# Side-chain replacements in a minibinder against a Chitinophagaceae GH16 domain-containing protein

Target sequence: MIWTLLFFINSIVLQSDPSFAKNIPVKGYKLVWCDEFNGNILDAGNWRHRSVGRRGDAMNSPDAVSVNGNGQLIISASQKADTVYAGMISTEGIFETRYGYFECRARLTKTNGIWPAFWLQSSLNSTNGIPEINGVEIDIFEYFRQANPTHVSHSLHWGGYAETHQVYGPFYSPLAETKDGFHLFGLEWTDSSYSTFVDGKLTFTGKDLISKVKQFMILSVEVNEQVAGPLDKALLPDSFVVDYIRIYKKDQ

Starting binder sequence: MRTIRIIITQEGENRFRVRVEDDRGRARTHHSPHPNEEMLDMFFGNILRQAIYALKRGDFFSRYRR

A model of the two together, with the target as the first chain:
């Protein structure tokens, strides 16, 4: 007896072609760069491991960063013996751009004291630096679960990280529940503004402190009690999961 | 004994600059967003919380982005 299995041919909604920008919350943009994290290896043509070694209360290691074969980047926090390991990757010296719409689809960590982030940095950001010349650390999102488990934050940092360190923010955006824990995080950076988006909703617009220099991207998991509060080591390992990074620029 | 000084300056209607200094001359300056009251509460709460953690650890400048 032959079982005829009728497959319902669901119209698979074609994933947006990288050349089409119709599903983003801003108009007039074209996709110029992406990493969908396909395959099993972090693309060294797109990313470098950053700050390998001691960073805050953790050791950054390439081993904390992987691509899982399911279209996702994994940056883990884990403990081996007395050492907590974490990871950080950047596009410095590979892909640097000025302005654009920057989108990240990600699932955040669930452990207090772990601090996932997506941010833009300038290699020119220095002591006494000013935004227009030296750029600005632009935190597209940071998640500080212990301080506020239902919000991400956004901040601007300039003037280097010593005695002239300046911080604007943080601004807080609420996280609604989603079925799979994933959220969309976006930044529109123009010559006159920053606008942040969470799940397609505009959450903040700022018109001051506008960087006018090329900047690079960083994805990170950090551990630092002074910043993110005490680490709950009993809940390790934990992971920051990134589905994609997509960068769009204005057509003109 | 460690001390952190928090110096709040009003620069305009609901606009604040907050300088945080340790007893070693290190400092960071925070600028409030243009706000509603909820955002101001989170802004000041974050500064105070990080200052308390810095006192417990003895390390005011723990975040480096170089």

The 66-residue binder met the GH16 protein in three places. Its third strand paired with the backbone of target His165, Val167 and Gly169. Its helix ran from target Tyr172 to the segment around target Gln226, and its C-terminal tail placed Arg65 among target Glu137, Glu142 and Glu222. All structures and binding effects were computed rather than measured, and may be mistaken. Each mutant was compared with the current lead, initially the starting design. Residues below are the binder's unless assigned to the target.

(1) With R17K/A27T/H31Y/S62A in place, the binder was predicted to match the current lead, which was retained. In the third strand, Tyr31 reproduced the histidine's packing against target Trp158 and Tyr168 and its hydrogen bond to target Gln166, suggesting that either ring fitted. Thr27 gained a hydrogen bond to the backbone of target Glu163, while Ala62 gave up the serine's bonds to target Asn224 and Gln226. Position 17 stayed out of the interface.

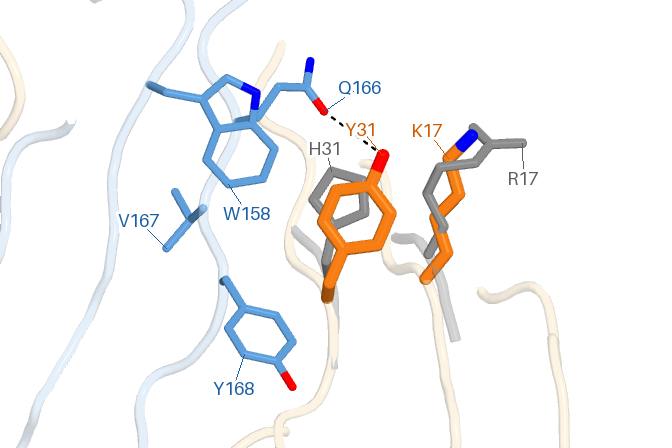
H31Y and R17K, with old side chains in gray, new ones in orange, and target Trp158, Gln166 and Tyr168 in blue. Only one of the repeated predictions is pictured each time, with dashes for its possible hydrogen bonds; only those that persist from model to model count as bonds in the text.

(2) Swapped into the current lead, T29W/F43Q/R49K/F61V severely impaired predicted binding and was discarded. Thr29 had paired with the target strand, while Phe43 and Arg49 in the helix had rested against target Gly169 and Ala147, respectively. The mutant could not be placed reliably on the target, so the loss could not be traced to any one replacement.

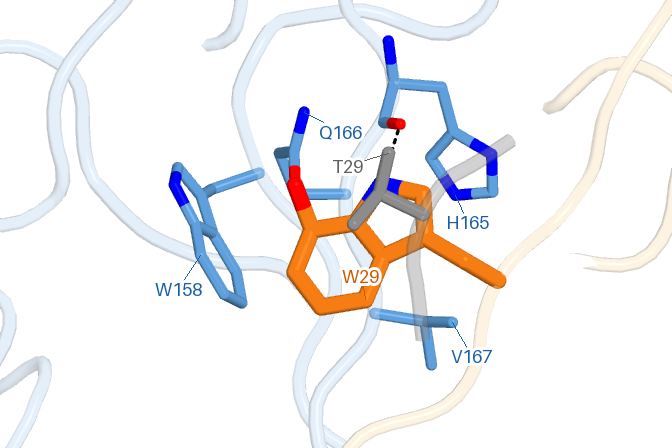
T29W with target Trp158, His165, Gln166 and Val167.

(3) In silico, R28M/H31Y left affinity about the same and was not adopted. Met28 lay against target His165 and Val167 as the arginine had, though without its hydrogen bond, implying that a positive charge was dispensable there. Tyr31 again preserved the histidine's contacts.

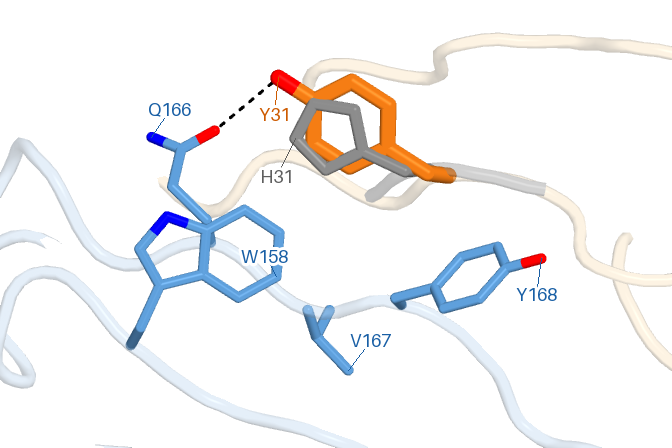
H31Y with target Trp158, Gln166, Val167 and Tyr168.

(4) Carrying N46D/Q50M/Y53N/F61W, the binder was predicted to bind more readily and became the current lead. Asn46 had only grazed the target, whereas Asp46 packed against target Pro170 and hydrogen-bonded to target Tyr172, a suitable donor for a carboxylate. Met50 offered target Val227 a less polar neighbour, and Trp61 reached target Gln226 where phenylalanine had made no lasting contact. The smaller Asn53 kept a hydrogen bond to target Gln146 but lost target Gly229 and Pro230. The individual contributions were not separated.

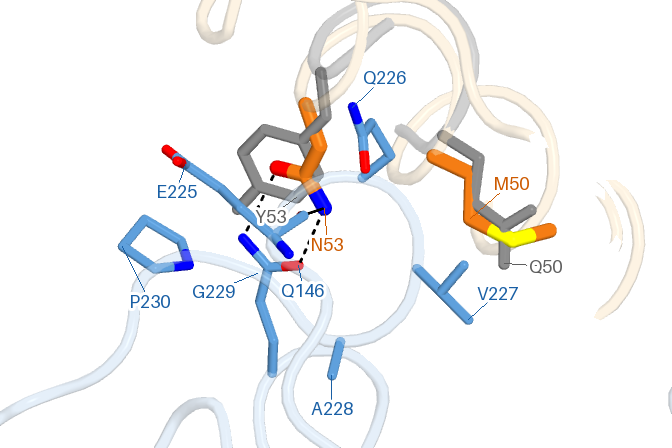
Y53N and Q50M with target Gln146 and the target segment from Glu225 to Pro230.

(5) With R26K/A54S in place, the modelled binder appeared to equal the current lead and was not carried forward. Neither residue at position 26 engaged the target. In the helix, Ser54 only brushed target Gln226, against which alanine had packed, suggesting that this small contact mattered little.

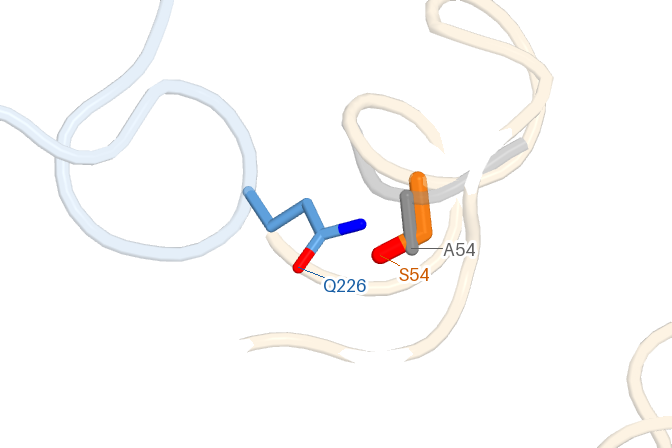
A54S with target Gln226.

(6) Introduced into the current lead, H30W/M39S/R57A/R63K did not appreciably alter predicted binding, and the lead stood. Trp30 still lay against target Val167, and position 39 shifted from target Phe204 to target Phe171. Ala57 lost the salt bridges to target Asp57 and Glu225, and Lys63 lost the arginine's contacts with target His157 and Tyr161. Either these contributed little, or new packing elsewhere, including Pro33 against target Phe204, compensated.

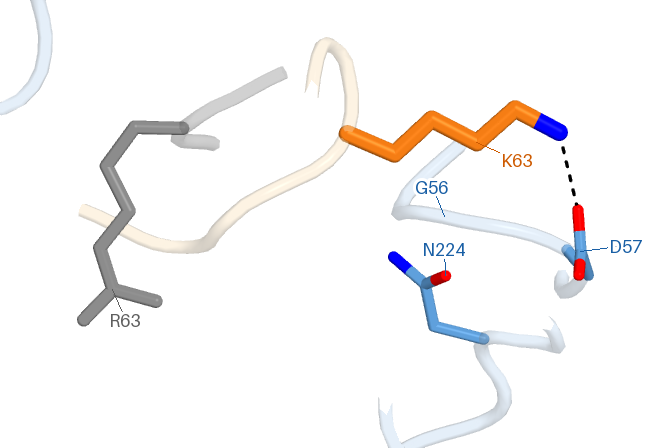
R63K with target Gly56, Asp57 and Asn224, the old binder laid onto the new pose.

(7) In silico, A27G/R28M/D46E/M50I sharply lowered affinity and was rejected. Glu46, one methylene longer than aspartate, still touched target Pro170 but no longer hydrogen-bonded to target Tyr172. The β-branched Ile50 lost the packing against target Val227. Contacts at positions 27 and 28 were unchanged, which pointed toward the helix replacements, although glycine may also have loosened the strand.

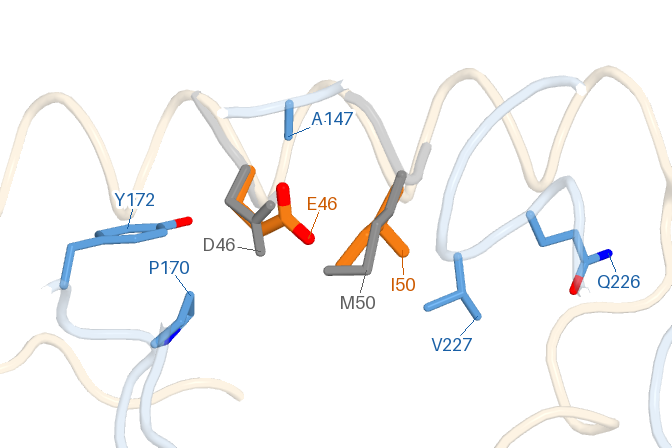
D46E and M50I with target Pro170, Tyr172, Gln226 and Val227.

(8) Bearing M42Y/N53Y, the binder was expected to bind less readily and was set aside. Tyr42 kept the methionine's contact with target Tyr172 and added a hydrogen bond to target Asn148. Tyr53 exchanged target Gln146 and Gln226 for target Gly229 and Pro230. Between the two sites, Phe43, Asp46 and Arg49 each lost a contact, so the added bulk may have shifted the helix.

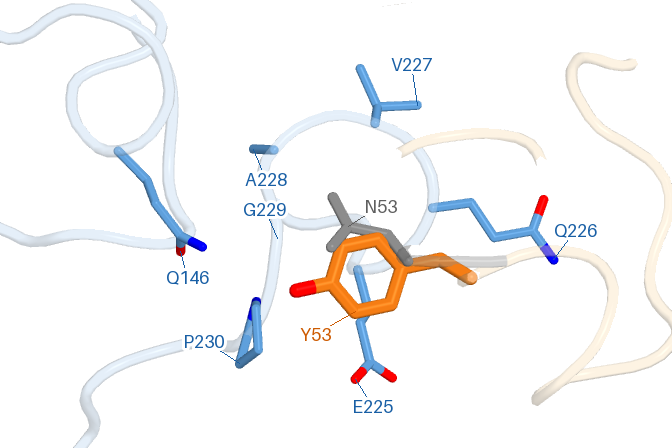
N53Y with target Gln146, Gln226, Gly229 and Pro230.

(9) With D46E/D59P in place, the binder was predicted to underperform the current lead, which was kept. Pro59 preserved the backbone hydrogen bond to target Gln226, but Glu46 lost both the bond to target Tyr172 and close packing against target Pro170. Together with mutant 7, this suggested that side-chain length mattered at position 46 even when charge was conserved.

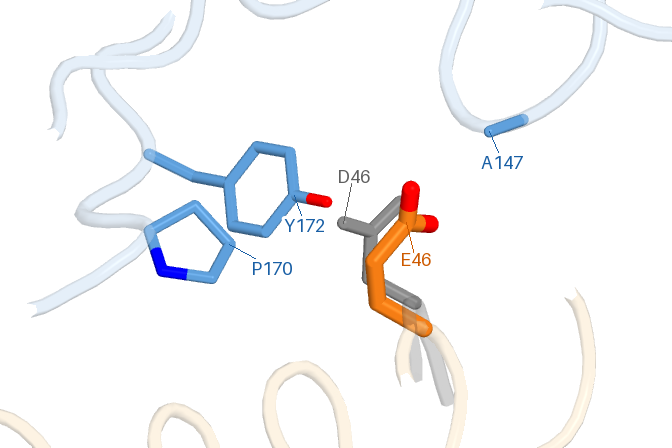
D46E with target Ala147, Pro170 and Tyr172.

(10) Swapped into the current lead, T29L/S32F weakened computed binding and was dropped. Leu29 kept the backbone pairing with target Val167 but lost that with target His165, perhaps because leucine favors a strand less than threonine does. In the following loop, Phe32 made only glancing contact, as serine had.

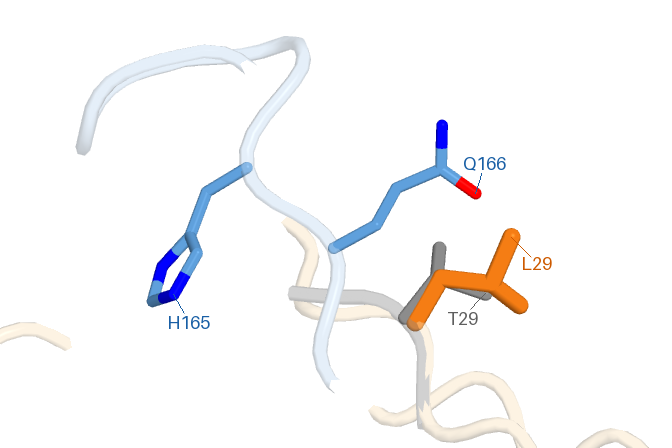
T29L with target His165 and Gln166.

(11) In silico, S32M/M39Y/F43I/R65Y greatly reduced affinity and was not retained. Met39 and Phe43 had packed against target Phe204 and Gly169, and Arg65 had formed salt bridges with target Glu137, Glu142 and Glu222. A neutral tyrosine could not supply those bridges, a plausible cause, but no dependable model of the complex emerged to support it.

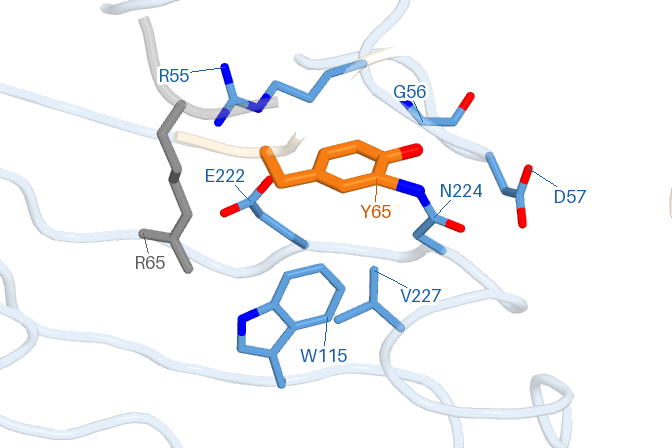
R65Y with target Arg55, Asp57, Trp115 and Glu222.

(12) Carrying R28K/R65V, the binder was predicted to engage the target less readily, leaving the current lead in place. Lys28 maintained the packing against target His165 and Val167. Val65, short and uncharged, lost the salt bridges and the contacts with target Trp115, Trp119 and Tyr161. Withdrawal from this acidic, aromatic pocket was the likelier explanation.

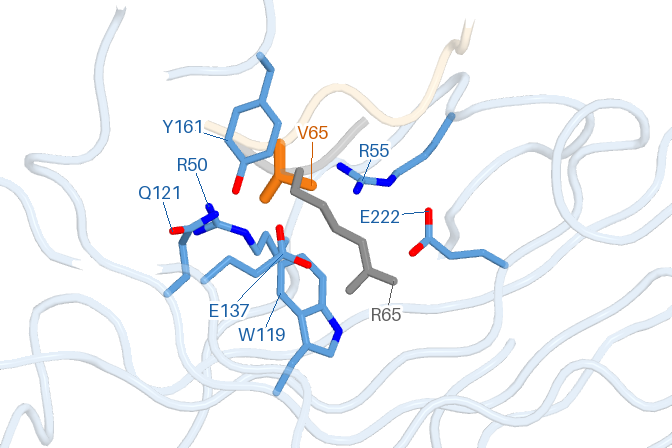
R65V with target Arg55, Trp119, Glu137, Tyr161 and Glu222.

(13) With P35M/N53Y in place, the binder was predicted to outbind the current lead and succeeded it. In the loop before the helix, Met35 reached target Phe171, a good nonpolar partner, where proline had made no persistent contact. Tyr53 gave up the hydrogen bond to target Gln146 but spread across target Glu225, Gln226, Gly229 and Pro230. Because N53Y had also appeared in mutant 8, the opposite outcomes probably reflected its companions, P35M and M42Y.

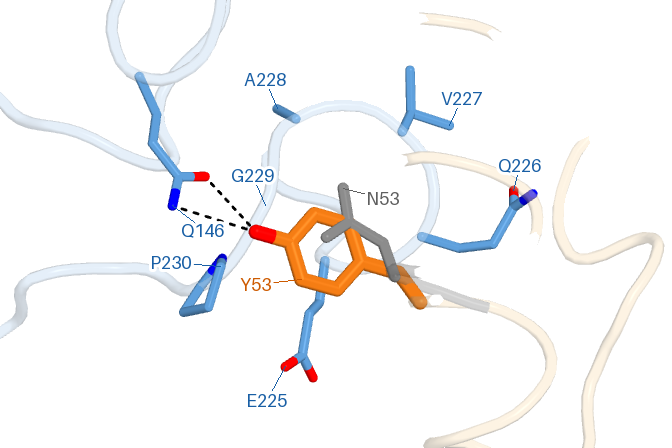
N53Y with target Gln146 and the target segment from Glu225 to Pro230.

(14) Introduced into the current lead, R28G/H31Q strongly impaired predicted binding and was discarded. No trustworthy bound arrangement was found. Glycine removed the side chain that had covered target His165 and Val167, and glutamine removed the ring beside target Trp158 and Tyr168. Either loss could have undermined the strand pairing.

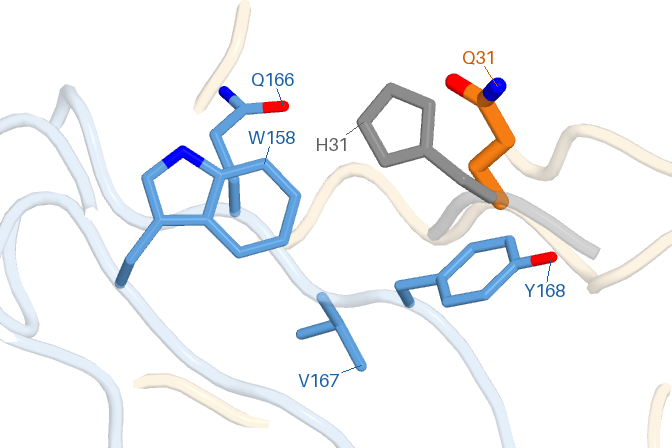
H31Q with target Trp158, Gln166, Val167 and Tyr168.

(15) In silico, H31R/D41L/M42F/M50Q lowered affinity by a wide margin and was rejected. Arg31 kept the histidine's hydrogen bonds but not its packing against target Trp158 and Tyr168, consistent with a preference for a ring. However, Phe42 also lost target His151, and Gln50 only skimmed target Val227, so the cause may have been shared. Position 41 remained clear of the target.

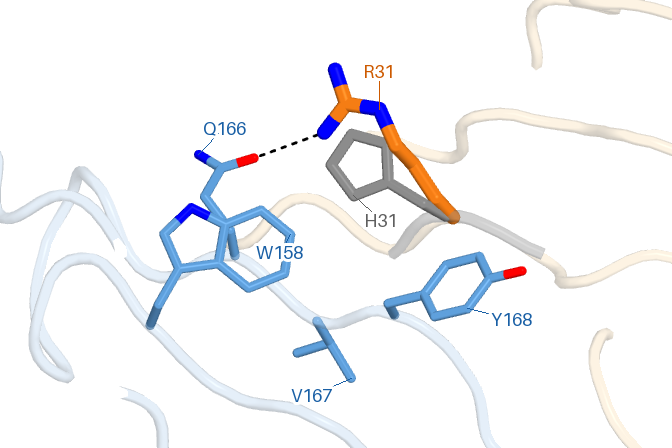
H31R with target Trp158, Gln166, Val167 and Tyr168.

(16) Bearing H30F/D46N/S62G/R63Y, the binder was expected to bind less readily and was not adopted. Hydrogen bonds disappeared between position 30 and target Gly169, position 46 and target Asn148 and Tyr172, and position 62 and target Asn224 and Gln226. New packing of Tyr63 against target Tyr161 evidently did not compensate. Since Trp30 and Ala62 had been tolerated earlier, the lost carboxylate at position 46 was a reasonable suspect.

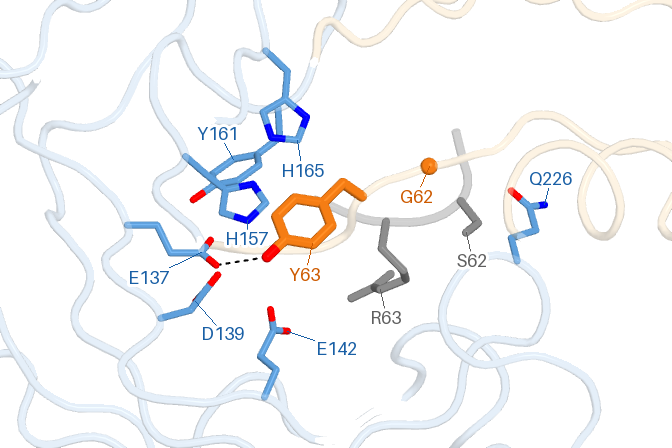
R63Y and S62G with target Glu137, Glu142, His157, Tyr161 and Gln226.

(17) With M42I/R57K in place, the modelled binder appeared to fall short of the current lead, which was retained. Ile42 kept target Tyr172 but lost target Asn148 and His151, and Lys57 did not maintain the salt bridges to target Asp57 and Glu225. Mutant 6 had shed those bridges without a net penalty, making the branched residue at position 42 the more probable cause.

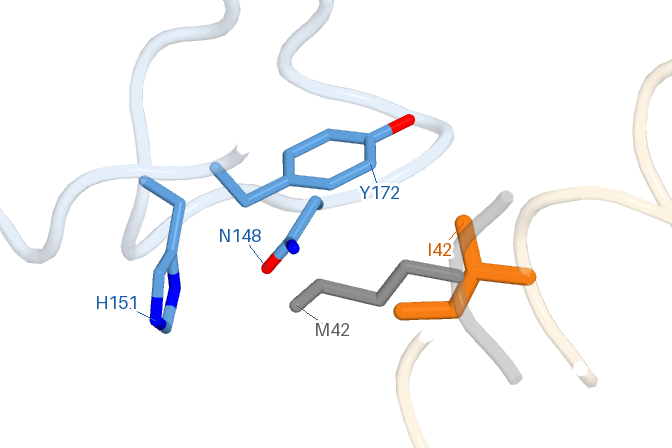
M42I with target Asn148, His151 and Tyr172.

The best design was mutant 13, which differed from the start by P35M/N46D/Q50M/F61W, position 53 having returned to tyrosine. It was predicted to bind better than the starting design, and its interface was modelled with confidence.

Final binder sequence: MRTIRIIITQEGENRFRVRVEDDRGRARTHHSPHMNEEMLDMFFGDILRMAIYALKRGDFWSRYRR

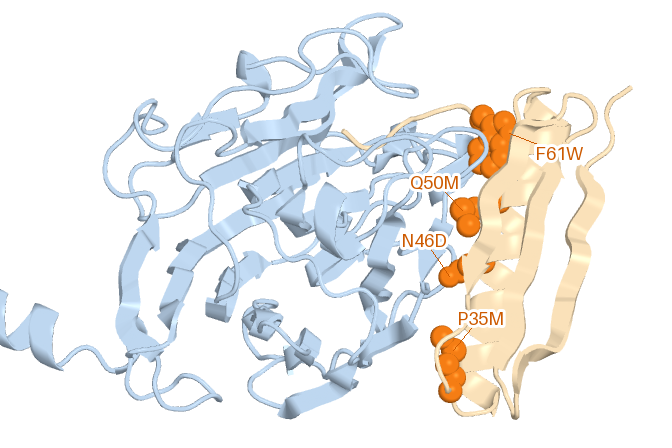
The final complex, with the target in pale blue, the binder in pale orange and side chains differing from the start as orange spheres.

Although replacements were always tested in groups, the predictions favored a consistent pattern. Along the paired strand, they favored Thr29, a long side chain at position 28, and histidine or tyrosine at position 31 against target Trp158 and Tyr168. In the loop and helix, they favored flexible, nonpolar methionines at positions 35, 42 and 50, facing target Phe171, Tyr172 and Val227, and a short carboxylate at position 46 to bond with target Asn148 and Tyr172. In the tail, they favored Arg65 in the acidic pocket. Position 53 accommodated tyrosine or asparagine depending on context, and positions 54, 57, 62 and 63 each tolerated at least one replacement. The predictions disfavored designs that enlarged position 29, removed the ring at 31 or 43, put an aromatic or branched residue at 42, lengthened or neutralized Asp46, or removed the long cationic side chain at 65.